Researcher: The target is a RHIM domain-containing protein from Actinomycetes, and the binder is a minibinder.

Target sequence: MEPVTLIVAALAAGASAGVTDTVSQGVKDAYTGLKALVLRRVKDQPAGEVAVAEHEKNHEVWSAPLAKTLTTAGADTDPQVLAAAQRLLQLTDPDGARAGTYTVNIAAGGDRSVAAHTIHGGVRTGDTRP

Starting binder sequence: SEEVIKKIEKRIRELQRIGDGLTKAYRRIRRLMRERKEGDPENREINLEFLEWIKDQNRIVRKQIKVLRKQYKREKKELAASN

Every structure here, and every statement about better or worse binding, is a computer prediction and not a laboratory measurement.

Researcher: Take A25→L first. A25 is on the binder's first helix, against E54 and W62 of the target. What does a larger side chain do there?

Modeller: The mutant is predicted to bind far worse, so the starting design stays the incumbent. The model no longer settles on a reliable placement for the binder, so there are no new contacts to read. Alanine is small and leucine is much bulkier, so the likely problem is a lack of room beside E54 and W62.

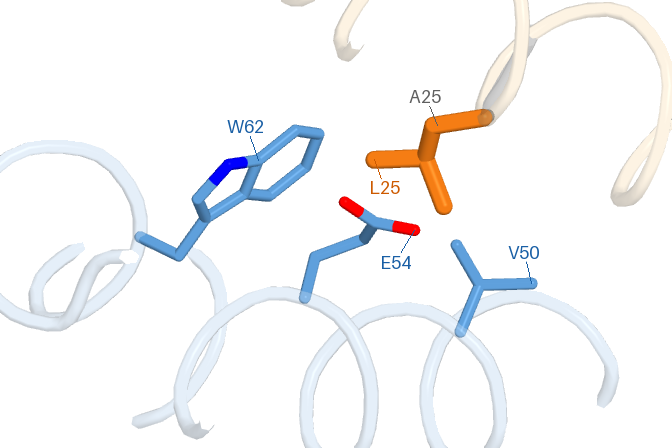
A25→L near target V50, E54 and W62, with the old side chain gray, the new one orange and the target's residues blue, laid onto the earlier design's pose. These views use one predicted model apiece and draw its polar contacts as dashes; a bond that most other predictions lack is treated as absent in the text.

Researcher: Next is G21→D, one turn earlier on the same helix. G21 has no side chain and only grazes target E54 and W62. What does a negative charge do?

Modeller: This mutant is predicted to bind better and becomes the incumbent, carrying D21 forward. D21 forms a salt bridge with target K57, although it also sits near E54, which has the same charge. The binder shifts as well: E42 now touches T72, N43 hydrogen-bonds to Q45, and I46 trades T72 for K68. The attraction to K57 probably outweighs the repulsion from E54, but the shift may contribute too.

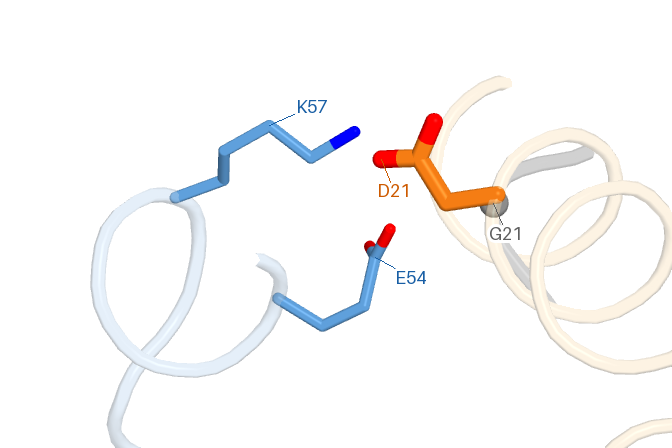
G21→D, with target E54 and K57.

Researcher: Now a double mutant on the second helix, I46→L + F50→M. I46 touches target Q45 and K68, while F50 lies against A47, A51, W62, P65 and T69. What changes?

Modeller: It is predicted to bind far better, and both mutations enter the incumbent. L46 now reaches Q45, A47, K68, T69 and T72. M50 keeps A47, W62 and P65 but gives up A51 and T69. The binder moves again, so the gain may come from a better overall fit of these nonpolar side chains. The two mutations are not separated, so neither can claim the credit.

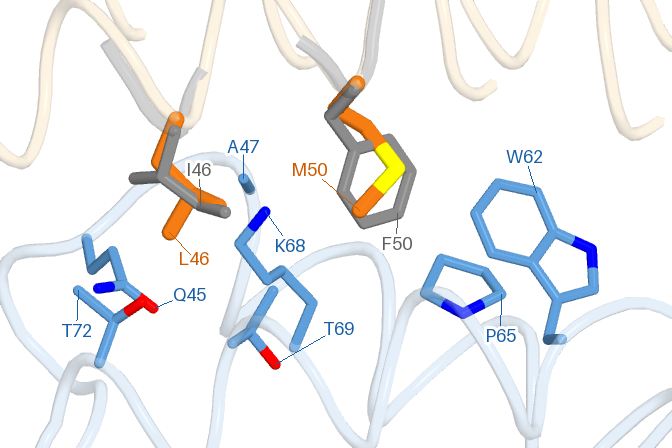
I46→L and F50→M, with target Q45, A47, W62, P65, K68, T69 and T72.

Researcher: What about I29→T + N47→D? I29, on helix one, rests on target P46, A47 and V50. N47, on helix two, touches P46 and hydrogen-bonds to the backbone of A47.

Modeller: The mutant is predicted to bind about as well as the incumbent, which stays in place. T29 keeps only marginal contact with P46 and V50, while D47 holds both of the old contacts. M33 of the binder now reaches P46, which may make up for some of what the smaller, more polar threonine gives away.

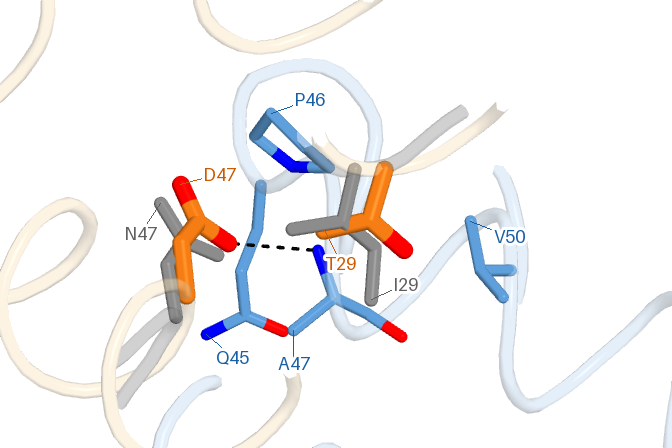
I29→T and N47→D, with target Q45, P46, A47 and V50.

Researcher: Try N47→D again, this time with I8→L. I8 is on helix one and has no lasting contact with the target.

Modeller: Predicted binding is again level, and the incumbent is unchanged. L8 stays clear of the target, and D47 keeps its contact with P46 and its hydrogen bond to the backbone of A47. Swapping one nonpolar residue for another away from the interface would be expected to matter little.

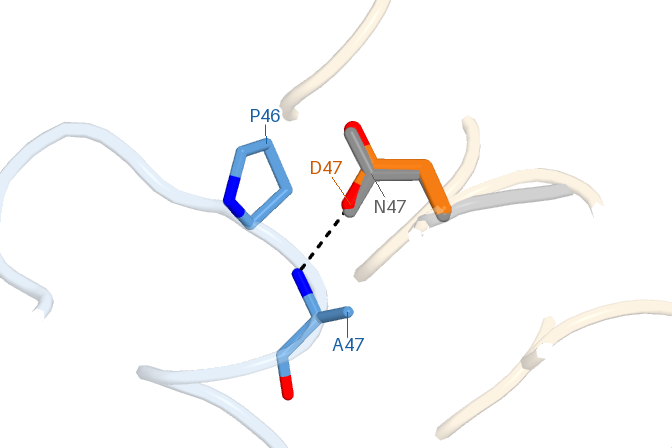
N47→D, with target P46 and A47, and the old binder laid onto the new pose.

Researcher: Then I29→D + E49→A. I29 still covers target P46, A47 and V50, and the binder's E49, on helix two, has a salt bridge with target K68.

Modeller: This one is predicted to bind worse, and the incumbent stays. D29 hydrogen-bonds to the backbone of A47 and still touches V50, but it loses P46. A49 has no lasting contact, so the salt bridge to K68 is gone. Losing that charge pair and putting a charge among nonpolar residues could each hurt, and the double mutant cannot say which matters more.

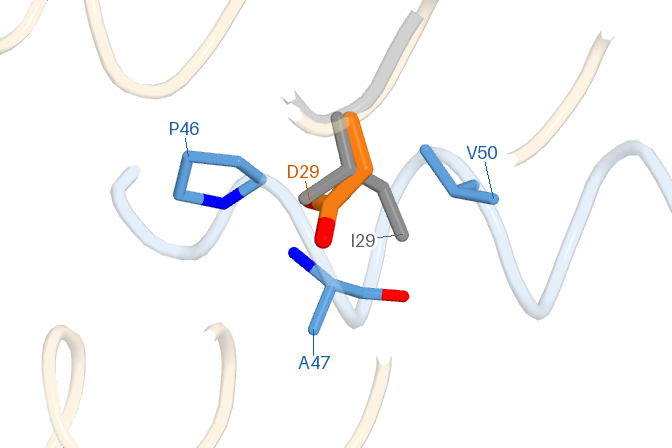
I29→D, with target P46, A47 and V50, and the old binder laid onto the new pose.

Researcher: Consider L22→E + E42→K. L22, on helix one, leans on target W62, and E42, on helix two, touches T72.

Modeller: The mutant is predicted to bind no better and no worse, so the incumbent stays. E22 only skims V61 and W62, K42 still touches T72, and M50 loses W62. On contacts alone a drop would be the natural guess, and they don't explain why none appears.

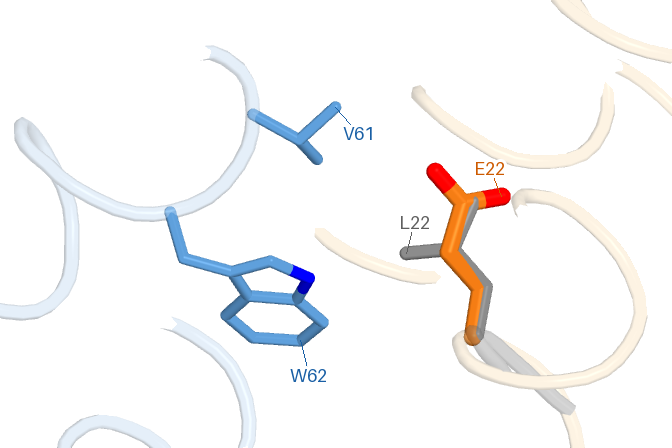
L22→E, with target V61 and W62.

Researcher: What does N47→I + M50→L do? N47 touches target P46 and hydrogen-bonds to the backbone of A47, and M50 sits against A47, W62 and P65.

Modeller: It is predicted to bind far worse, and the incumbent holds. The model finds no dependable placement for this mutant. Isoleucine cannot make the side-chain hydrogen bond that N47 makes, which is one plausible cause, but M50→L may share the blame.

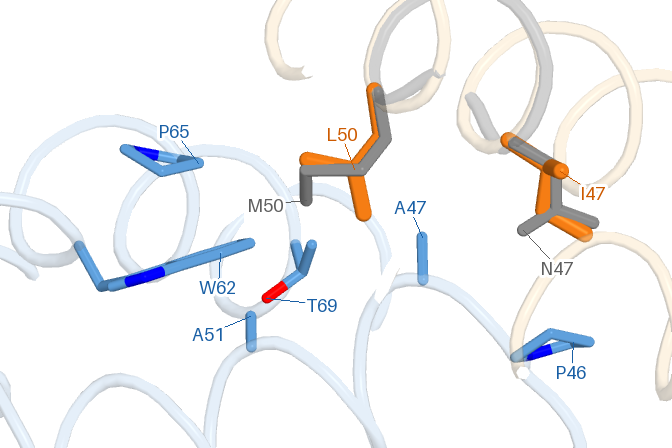
N47→I and M50→L, with target P46, A47, A51, W62, P65 and T69, laid onto the earlier design's pose.

Researcher: Now I18→K + I29→M, both on helix one. I18 touches target V61, and I29 touches P46, A47 and V50.

Modeller: The mutant is predicted to bind worse, so neither mutation is kept. Yet K18 still touches V61, M29 keeps all three of its neighbours, and M33 even adds P46. The contacts therefore don't account for the drop. A charged lysine beside nonpolar V61 is a possible reason, though the pair is not separated.

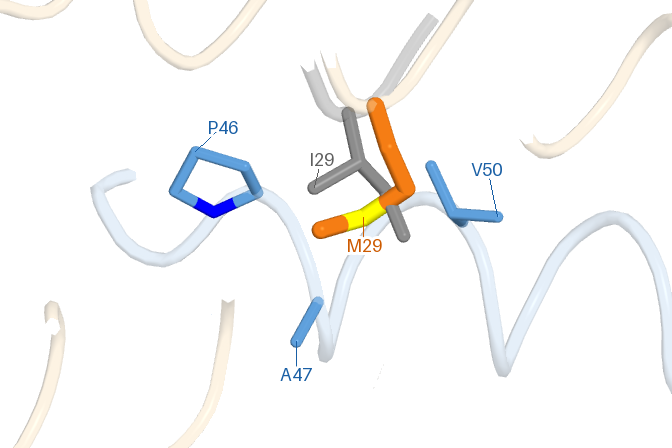
I29→M, with target P46, A47 and V50.

Researcher: Look further along helix two, at Q57→N + Q71→W. In the incumbent, neither glutamine has a lasting contact with the target.

Modeller: This mutant is predicted to bind better and becomes the incumbent, with N57 and W71 both carried forward. N57 touches target V123 and hydrogen-bonds to its backbone, while W71 covers P130. Nearby, W53 gains G122, I60 gains V123 and Q64 hydrogen-bonds to the backbone of R124, though M50 loses W62. The likely benefit is a wider grip on the target's 117–130 loop, with the credit shared between the two mutations.

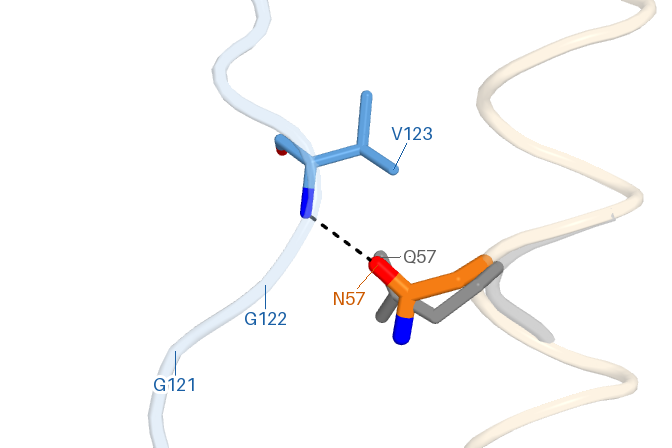
Q57→N, with target G121, G122 and V123, and the old binder laid onto the new pose.

Researcher: What about K63→E, also on helix two? K63 has no lasting contact with the target.

Modeller: Predicted binding is essentially the same, and the incumbent stays. E63 makes no lasting contact either, though M50 picks up I119. Even a full reversal of charge seems to count for little where the side chain doesn't meet the target.

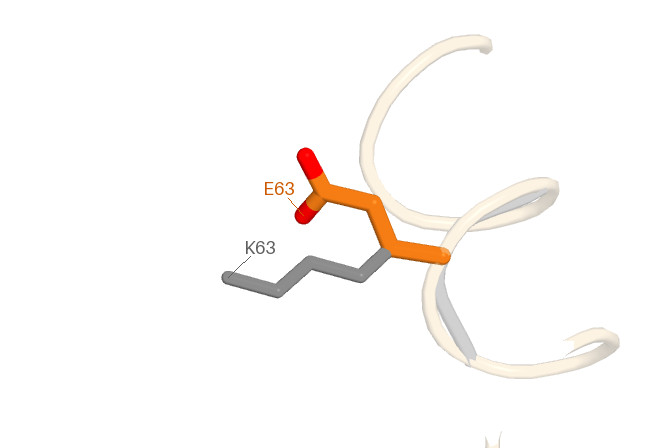
K63→E, with no target residue close enough to be drawn.

Researcher: And W53→K? W53, in the middle of helix two, lies against target V61, W62, P65, I119 and G122, and hydrogen-bonds to the backbone of G121.

Modeller: The mutant is predicted to bind far worse, and the incumbent keeps W53. The model has no trustworthy placement for the binder once the tryptophan is gone. Lysine lacks the broad aromatic surface that spans the target's helices and loop, which probably explains the loss.

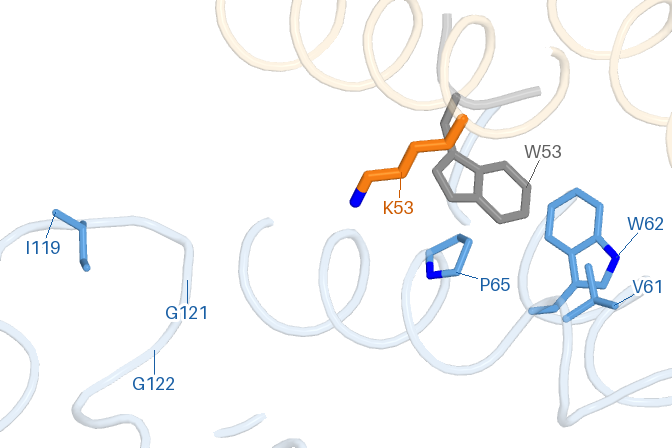
W53→K, with target V61, W62, P65, I119, G121 and G122.

Researcher: Try N57→D. N57 touches target V123 and hydrogen-bonds to its backbone.

Modeller: It is predicted to bind worse, so N57 stays in the incumbent. D57 has only slight contact with G121 and V123. The binder's E49 also loses its contacts with I119, and W53 loses its hydrogen bond to the backbone of G121. The two side chains are similar in size, so the added negative charge is the likely culprit.

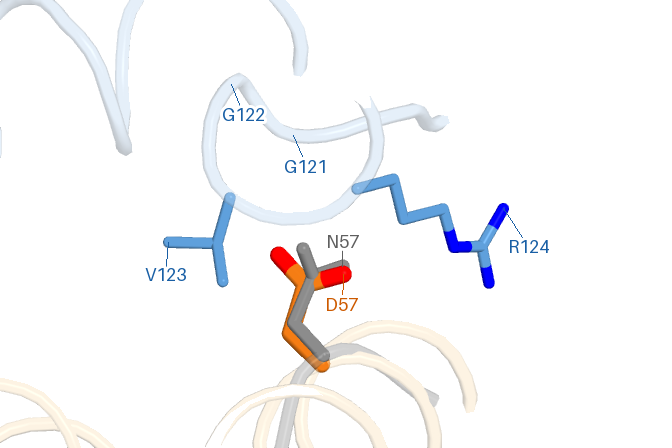
N57→D, with target G121, G122, V123 and R124.

Researcher: Next, R36→T + W71→Q. R36, in the loop between the binder's helices, has a salt bridge with target E49, and W71 covers P130.

Modeller: The mutant is predicted to bind worse, and the incumbent retains both residues. Neither T36 nor Q71 has a lasting contact, I29 lets go of A47, and the binder's E49 again loses I119. A lost charge pair and a lost aromatic contact both fit the result, but their shares can't be divided.

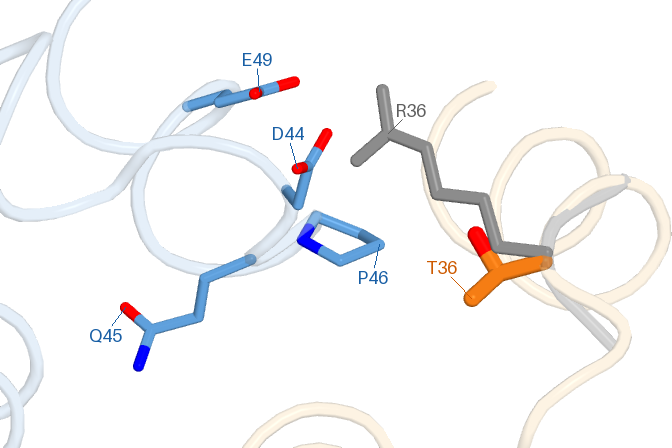
R36→T, with target D44, Q45, P46 and E49.

Researcher: How about V4→I + E14→R on helix one? Neither V4 nor E14 has a lasting contact with the target.

Modeller: The mutant is predicted to bind about equally well, so the incumbent stands. I4 remains out of contact, while R14 forms a salt bridge with target D127. That new charge pair brings no predicted gain, perhaps because it sits at the edge of the interface.

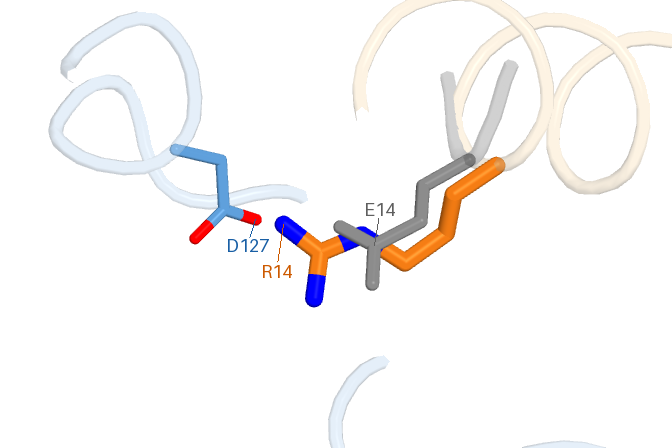
E14→R, with target D127.

Researcher: And L15→F + L46→I? L15, on helix one, just brushes target V123, and L46 touches Q45, A47, K68, T69 and T72.

Modeller: There is no clear change in predicted binding, and the incumbent stays. F15 makes firmer contact with V123, but I46 loses A47, and Q64 loses its hydrogen bond to the backbone of R124. Small gains and losses may simply cancel.

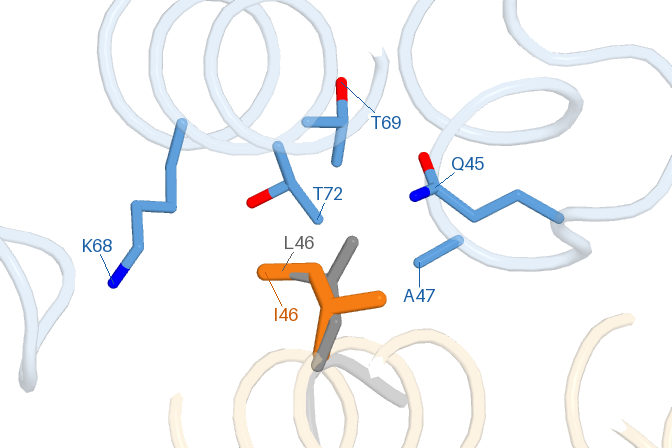
L46→I, with target Q45, A47, K68, T69 and T72.

Researcher: Which design is the overall best?

Modeller: It is the incumbent that gained N57 and W71, on top of D21, L46 and M50. It is predicted to bind far better than the starting design.

Final binder sequence: SEEVIKKIEKRIRELQRIGDDLTKAYRRIRRLMRERKEGDPENRELNLEMLEWIKDNNRIVRKQIKVLRKWYKREKKELAASN

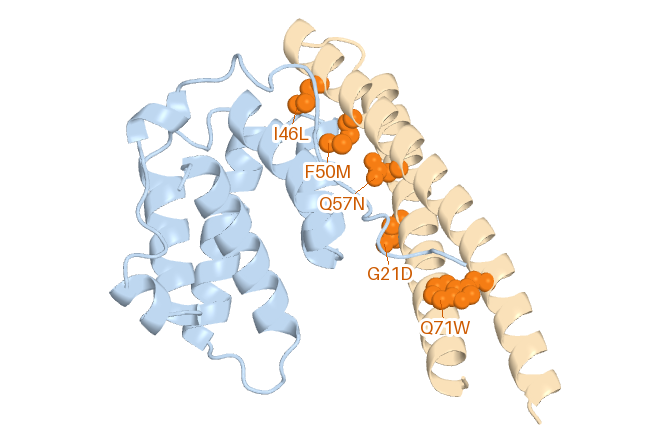
The whole final complex, with the target pale blue, the binder pale orange, and the side chains that differ from the start shown as orange spheres.

Researcher: What does this target want from a binder, then?

Modeller: The predictions favor a nonpolar centre with W53 at its heart, set against V61, W62, P65 and the 117–130 loop. Keep position 25 small, since leucine there is costly. L46 and M50 arrive together with a large gain. Isoleucine at 46 later comes out level alongside L15→F, so a nonpolar residue seems to be what matters there.

Around that centre, match the charges. D21 faces K57, the binder's E49 faces K68, and R36 faces target E49. Only D21 is tested alone, and the mutants lacking E49 or R36 also carry a second change.

At position 47, asparagine or aspartate keeps the hydrogen bond to A47, while isoleucine appears only in a failed pair. At 57, favor neutral asparagine over aspartate. An aromatic residue at 71 looks useful against P130, though it is never tested by itself.

Avoid aspartate at 29 and lysine at 18, with the caution that both were tried in pairs. Expect little from changes at positions that don't touch the target, such as 8 and 63. A new contact is no guarantee either: R14 gains a salt bridge without any predicted benefit.